The target is a DUF433 domain-containing protein from Actinomycetota.

Target sequence: MSTHSGSIQRSFRLSRRTADLLDEASDASGETRNALTDRLLGEAVRTDRHPLIRFRSSEDGRREPWLIGTRLRVRQVITTVRAHGGDIDIASEYLGTAPTNVRAAVDYVADFGDEIERDIERAHEIERREKERWERGRAALT

Starting binder sequence: GREELLEYASFARFLLPGSETDVEFLKDYVRTVDDPEYDEDPEIDLKMYRSFLKDFEELYEEYKDKYSEEEKEIVRKFLKLLAEFIEEYERRYV

Co-folded model of the target and the binder:
């Protein structure tokens, strides 16, 4: 029996309808029922606590938190706030969004800051790899 | 065109230090400019595009003496394509 390395088992009774919907979603997406349930429940709990935040798939297929009704990822808002010395009003004006949206991203980081730091680091790593690839392509022309 | 702007944005971001987040925003907006899912005011978006262009032009002026001629042309092309996109955006949506 495999022991956990960061997961735990919880048991739930689901209505037949909910179980059928989960099975259909698992089949359609190719995710296992466990992976899909963990993702859907985790995202739902987060968005229930933070009503201006929604999860979407980015271009690279990763799920990350976004501000509802905007094109802004939480990590982008936080990066911008930091670039402007923590000034919410300056960041709000720069991004073309309401200060309420910027505050919602800050409130999300108060609860899930470690996850947003990982999102920021992943974005940096992707940029580094793409820059290296671009440089190698240019070098191949000589 | 829109595809060419996105291509040059991808190149130019490596030459404009600190621009990566802003270029990512720009690419998202350009890519989805016709998407009705987003409830945004075209006049507000136009102002944002112009602000990005100004910021990128300032970065170019700050760093241009460190570029090769090829690198200058990459960034200049990006700036020209962005300016053309903004003019078309204003004509079409504002």
């Amino acid at each position: 029996m495999s022991t956990h390395s960061g997961s735990i088992q919880r048991s739930f009774r689901l209505s037949r309808r909910t179980a059928d919907l989960l099975d259909e979603a698992s089949d359609a997406s190719g995710e296992t029922r466990n992976a899909l349930t963990d993702r859907l429940l985790g995202e739902a709990v987060r968005t229930d606590r933070h009503p201006l935040i929604r999860f979407r798939s980015s271009e690279d297929g990763r799920r990350e938190p976004w501000l509802i009704g905007t094109r802004l990822r939480v990590r982008q808002v936080i990066t911008t706030v930091r670039a402007h010395g923590g000034d919410i009003d300056i960041a709000s004006e720069y991004l073309g969004t309401a200060p309420t949206n910027v505050r919602a991203a800050v409130d999300y980081v108060a609860d899930f800051g470690d996850e947003i730091e990982r999102d920021i680091e992943r974005a940096h790593e992707i940029e580094r790899r793409e820059k290296e690839r671009w440089e190698r392509g240019r070098a191949a022309l000589t | 065109g829109r595809e060419e702007l996105l291509e040059y944005a991808s190149f130019a971001r490596f030459l404009l230090p600190g621009s990566e987040t802003d270029v990512e925003f720009l690419k998202d907006y350009v890519r989805t400019v016709d998407d009705p899912e987003y409830d945004e005011d075209p006049e507000i978006d136009l102002k944002m595009y112009r602000s990005f262009l100004k910021d990128f032009e300032e970065l170019y002026e700050e760093y241009k003496d460190k570029y090769s001629e090829e690198e200058k042309e990459i960034v200049r092309k990006f700036l020209k394509l962005l300016a053309e996109f903004i003019e078309e955006y204003e004509r079409r949506y504002v």

All structures and outcomes are computed rather than measured, with each replacement's effect inferred from a predicted interface.

## Mutant 1: Glu70 to Gln

Glu70, in binder helix 4, forms a salt bridge with the target's Arg138. With Gln in its place, the binder is predicted to be on par with the starting design, which is retained. Gln70 has no steady target contact, suggesting that this salt bridge is dispensable.

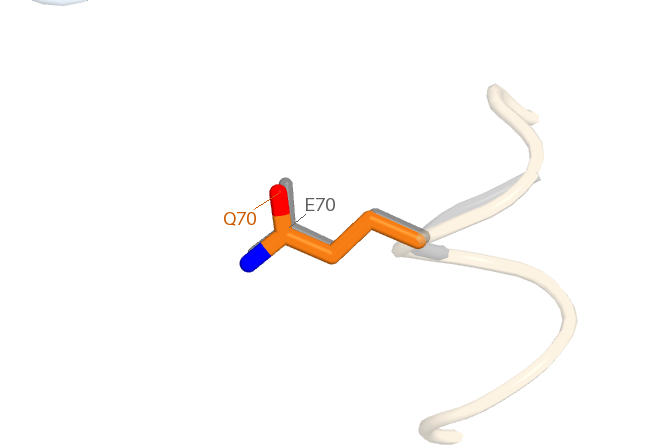
Glu70 to Gln, with the old binder laid onto the new pose, the old side chain gray and the new one orange; target residues, blue in other close-ups, are too distant to draw. Dashes in these pictures mark polar contacts in a single prediction; the text counts only contacts that most of the models share.

## Mutant 2: Ser51 to Asn

Ser51, in binder helix 3, makes no consistent contact with the target. Carrying Asn here, the modelled complex appears more stable than the starting one, and the replacement is kept. Asn51 also lacks a steady partner, so the contacts do not explain the gain.

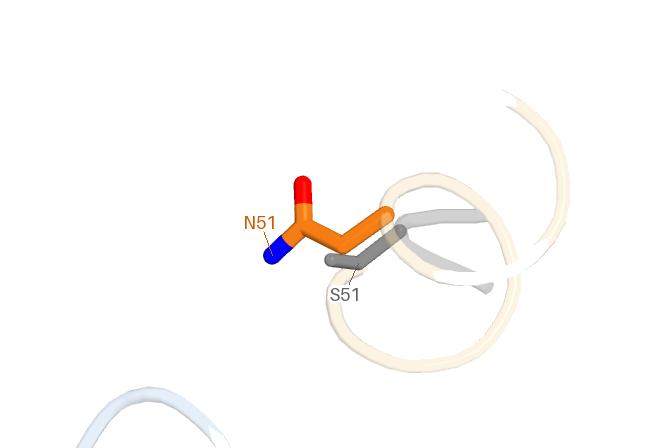
Ser51 to Asn, with no target residue near enough to draw.

## Mutant 3: Glu24 to Gln, Tyr29 to Asp

In binder helix 2, Glu24 forms salt bridges with target Arg73 and Arg75 and a hydrogen bond to Gln76, while Tyr29 rests against target Arg71. The predicted outcome, relative to the best design so far, is a large loss. The mutant cannot be placed reliably on the target. Losing either the charge at 24 or the ring at 29 could be responsible.

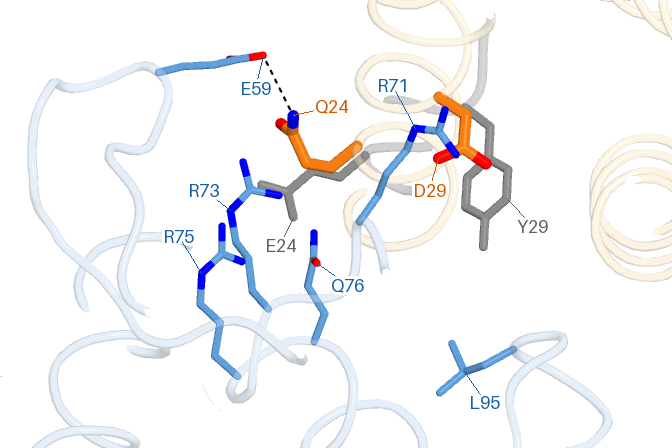
Glu24 to Gln and Tyr29 to Asp, with target Arg71, Arg73, Arg75 and Gln76.

## Mutant 4: Leu15 to Tyr, Glu20 to Arg

Leu15 in binder helix 1 touches target Trp134, and Glu20 in helix 2 touches target Glu127. The mutant is predicted to bind more poorly than the best design so far. Tyr15 adds a hydrogen bond to Trp134, and Arg20 reaches target Ala123 and His124 but lies near target Arg75. Repulsion between the arginines may outweigh the added contacts, although Tyr15 could also contribute.

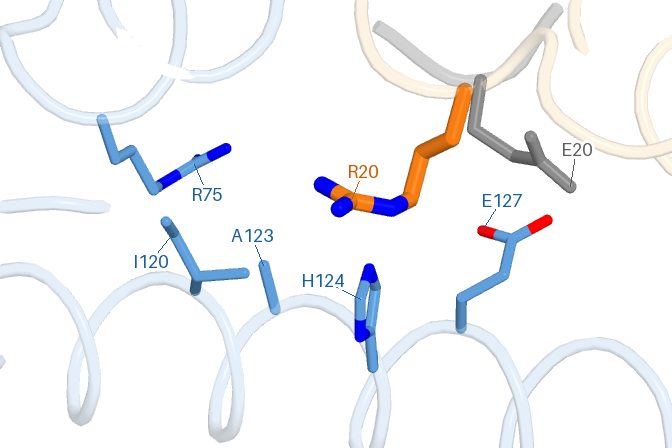
Glu20 to Arg, with target Arg75, Ala123, His124 and Glu127.

## Mutant 5: Phe25 to Ile

Phe25, in binder helix 2, lies against target Leu72, Gln76 and Leu95. With Ile here, the modelled complex appears far more stable, and this becomes the best design so far. Ile25 retains the Leu72 and Gln76 contacts. Elsewhere, binder Thr32 gains packing and Asp45 a salt bridge with target Arg71, while binder Asn51 hydrogen-bonds to the backbone of target Glu93. The smaller hydrophobic side chain may let the surrounding surfaces fit more closely.

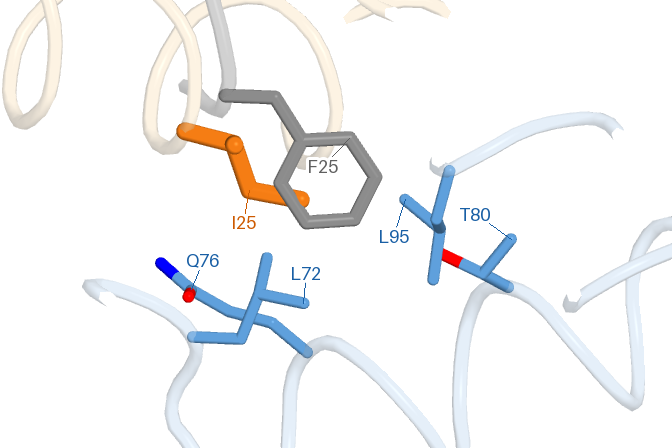
Phe25 to Ile, with target Leu72, Gln76, Thr80 and Leu95.

## Mutant 6: Glu24 to Arg, Arg31 to Pro

In binder helix 2, Glu24 engages target Arg75 and Gln76, and Arg31 pairs with target Glu59. Against the best design so far, the computed outcome is a loss. Arg24 instead forms salt bridges with target Glu127 and Glu130, and Pro31 has no steady partner. The new pairs may not compensate for the old, and proline may distort the helix.

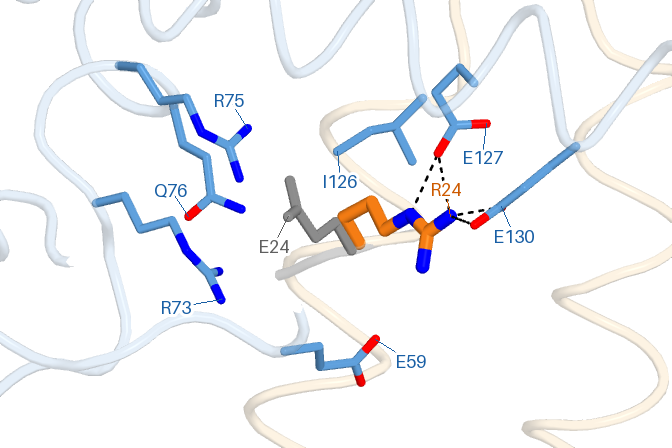
Glu24 to Arg, with target Arg73, Arg75, Gln76, Glu127 and Glu130.

## Mutant 7: Arg13 to Lys, Thr32 to Ile

Arg13 in binder helix 1 forms salt bridges with target Glu127 and Glu130. Thr32 in helix 2 holds target Arg71 through packing and through backbone and side-chain hydrogen bonds. The mutant is expected to be a poorer binder than the best design so far. Lys13 pairs only with Glu130, and Ile32, lacking a hydroxyl, loses the side-chain bond. Either loss may matter, despite a new hydrogen bond from binder Asp28 to target Gln76.

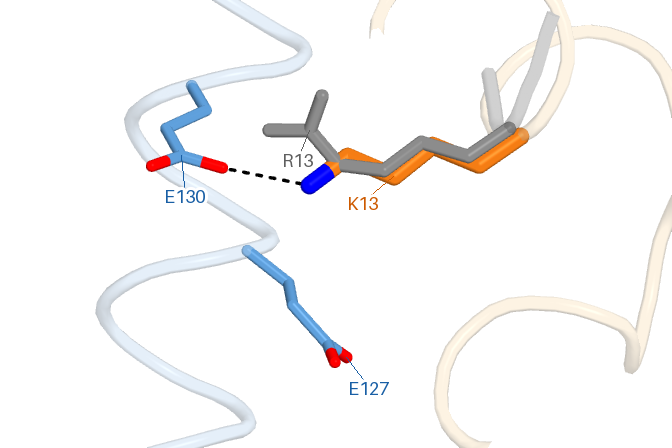
Arg13 to Lys, with target Glu127 and Glu130.

## Mutant 8: Asp55 to Glu, Glu71 to Asp

Asp55 in binder helix 3 touches target Tyr94, while Glu71 in helix 4 packs and pairs with target Arg138. Carrying both replacements, the modelled complex appears more stable than the best design so far, and both are kept. Glu55 still touches Tyr94, and Asp71 preserves the salt bridge, while binder Thr32 loses its packing against target Arg71. The altered side-chain lengths may fit better, but the contacts offer no clear explanation.

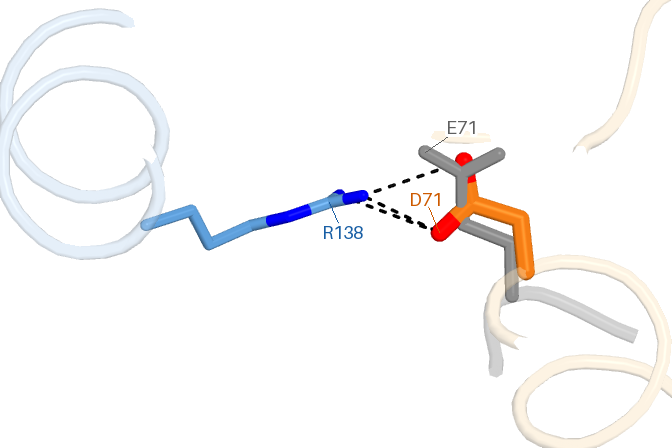
Glu71 to Asp, with target Arg138.

## Mutant 9: Ile25 to Ser

The binder's Ile25 sits against target Leu72 and Gln76. The predicted outcome for Ser, compared with the best design so far, is a large loss. Ser25 only grazes these residues, and binder Phe52 and Glu55 lose contact with target Leu95 and Tyr94, respectively. A small polar side chain probably leaves this site underfilled.

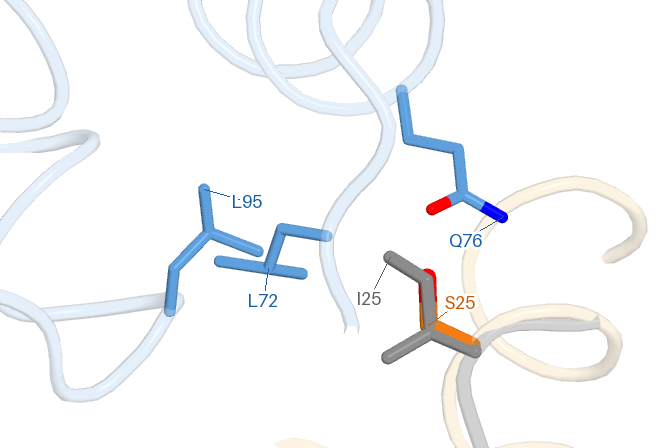
Ile25 to Ser, with target Leu72, Gln76 and Leu95.

## Mutant 10: Asn51 to Trp

The binder's Asn51 now hydrogen-bonds to the backbone of target Glu93 and Tyr94 and lies against Tyr94. With Trp, predicted binding is on par with the best design so far, so Asn stays. Trp51 rests on both target residues, and binder Phe11 and Tyr38 gain contacts as Asp45, Lys47 and Phe52 lose some. Added packing may offset the lost interactions.

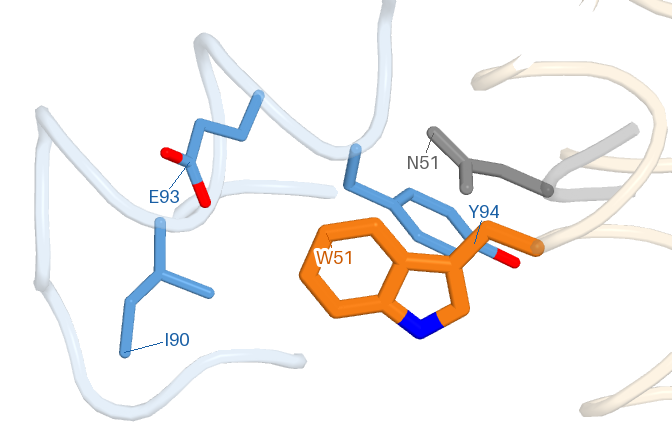
Asn51 to Trp, with target Ile90, Glu93 and Tyr94.

## Mutant 11: Ile25 to Thr, Arg31 to Pro

In binder helix 2, Ile25 contacts target Leu72 and Gln76, and Arg31 pairs with target Glu59. With both replaced, the modelled complex appears far less stable than the best design so far. Thr25 scarcely reaches its neighbours, and Pro31 loses the salt bridge. Thr is branched like Ile but smaller and polar, so poor packing may compound strain from proline.

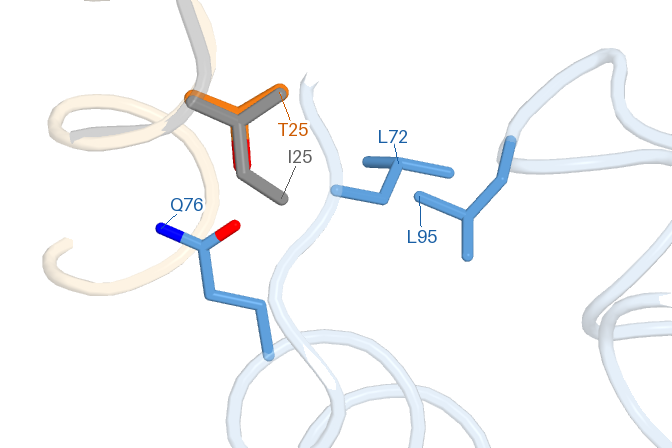
Ile25 to Thr, with target Leu72, Gln76 and Leu95.

## Mutant 12: Leu15 to Val, Thr21 to Tyr

The binder's Leu15 meets target Trp134, and Thr21 in helix 2 meets target Gln76 and Thr79. Relative to the best design so far, the computed outcome is a loss. Val15 only brushes Trp134, while Tyr21 keeps Thr79 but trades Gln76 for packing and a hydrogen bond with target His124. Val may be too short, or Tyr too bulky.

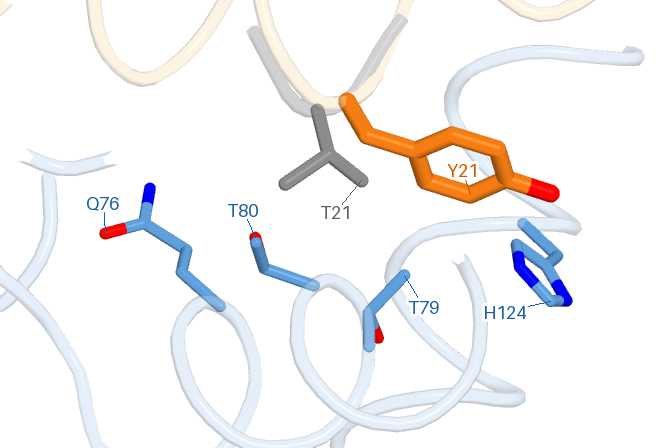
Thr21 to Tyr, with target Gln76, Thr79, Thr80 and His124.

## Mutant 13: Arg31 to Pro, Asn51 to His

The binder's Arg31 pairs with target Glu59, and its Asn51 bonds to the target backbone at Glu93 and Tyr94. The mutant is predicted to bind far more poorly than the best design so far. No dependable arrangement of the complex emerges, so its contacts are unknown. Helix disruption by proline is plausible, but the effect of His51 cannot be separated from it.

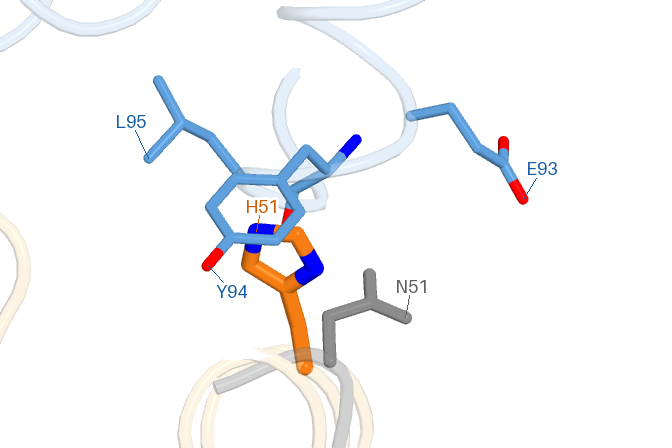
Asn51 to His, with the mutant laid onto the earlier design's pose beside target Glu93, Tyr94 and Leu95.

## Mutant 14: Phe14 to His

Phe14, in binder helix 1, lies across target Glu130, Lys131 and Trp134. Carrying His, the modelled complex appears about as stable as the best design so far, and Phe stays. His14 preserves the packing and adds hydrogen bonds to target Glu127 and Lys131. Binder Arg13 and Glu24, however, lose their respective salt bridges with target Glu130 and Arg73, which may cancel any benefit.

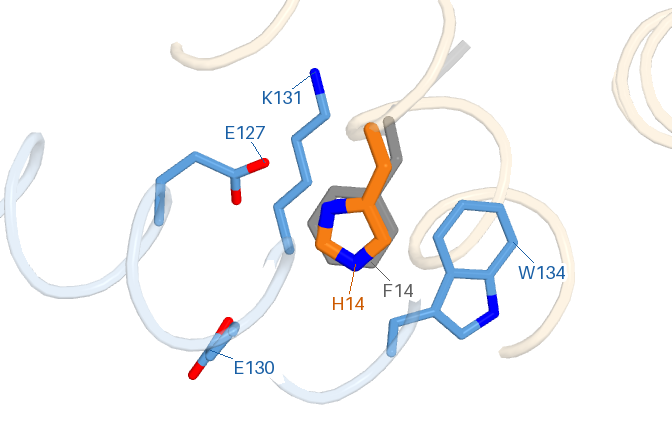
Phe14 to His, with target Glu127, Glu130, Lys131 and Trp134.

## Mutant 15: Glu24 to Leu, Ile25 to Arg

The binder's Glu24 engages target Arg73, Arg75 and Gln76, and its Ile25 contacts target Leu72 and Gln76. The predicted outcome against the best design so far is a large loss. All these contacts disappear, with Leu24 touching target Glu127 and Arg25 touching target Leu95 instead. Binder Arg13, Glu20 and Thr21 also lose packing. Removing an acid and adding a positive charge probably suits this arginine-rich, partly hydrophobic surface poorly.

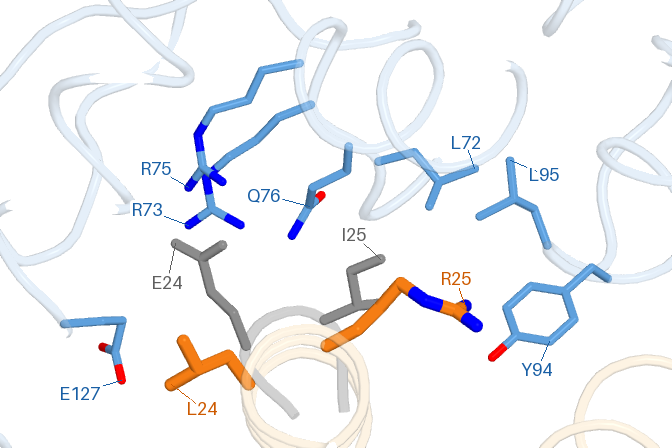
Glu24 to Leu and Ile25 to Arg, with target Leu72, Arg73, Arg75, Gln76, Leu95 and Glu127.

## Mutant 16: Ile44 to Asn, Asp45 to Val

In binder helix 3, Ile44 touches the target's loop residue Gly96, and Asp45 forms a salt bridge with target Arg71. The mutant is predicted to be a better binder than the best design so far, and both replacements are kept. Asn44 still touches Gly96, while Val45 has no lasting target contact. The contacts do not account for the gain, and neither replacement can be credited alone.

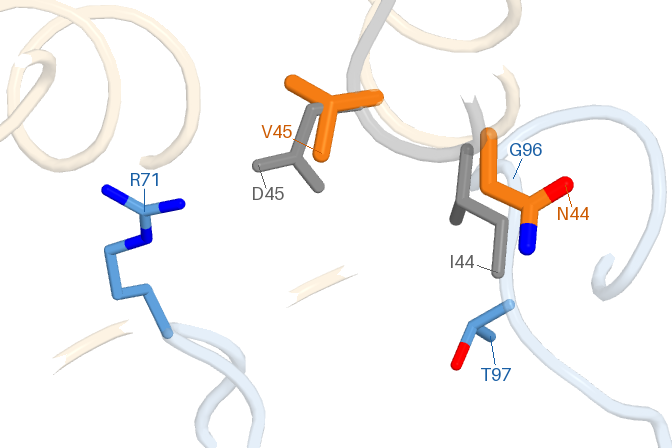
Ile44 to Asn and Asp45 to Val, with target Arg71, Gly96 and Thr97.

## What the predictions favor

Mutant 16 is the best design overall and is predicted to bind far better than the start, with a confidently modelled interface. It carries Phe25 to Ile, Ile44 to Asn, Asp45 to Val, Ser51 to Asn, Asp55 to Glu and Glu71 to Asp.

Final binder sequence: GREELLEYASFARFLLPGSETDVEILKDYVRTVDDPEYDEDPENVLKMYRNFLKEFEELYEEYKDKYSEEDKEIVRKFLKLLAEFIEEYERRYV

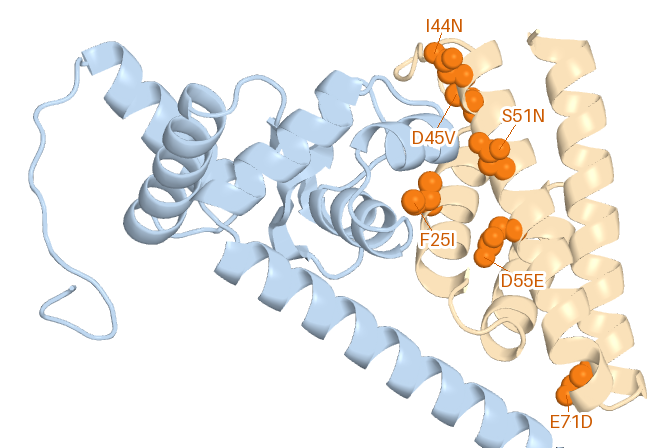
The final complex, with the target pale blue, the binder pale orange and side chains that differ from the start as orange spheres.

The predictions favor an interface centred on binder helix 2. Position 25 does best with a medium-sized hydrophobic side chain against target Leu72 and Gln76, with Ile far ahead of both Phe and Ser. Around it, binder Glu24 and Asp28 supply negative charge to the target's Arg73 and Arg75 patch, and binder Arg31 pairs with target Glu59. Binder Tyr29, Thr32, Tyr38 and Glu40 surround target Arg71 with rings, hydrogen bonds and an acid.

On one flank, the favored binder has Arg13 facing target Glu127, with a ring at 14 (Phe or His) and Leu15 against target Trp134. On the other, it places Asn or Trp at 51 against target Glu93 and Tyr94, with hydrophobic Met48 and Phe52 against target Leu95. Salt bridges from binder positions 45 and 70 appear dispensable.

The predictions disfavor small polar side chains at binder position 25. On the evidence of paired replacements only, they also argue against losing the acid at 24, introducing Arg at 20 or 25, and placing proline at 31 in helix 2.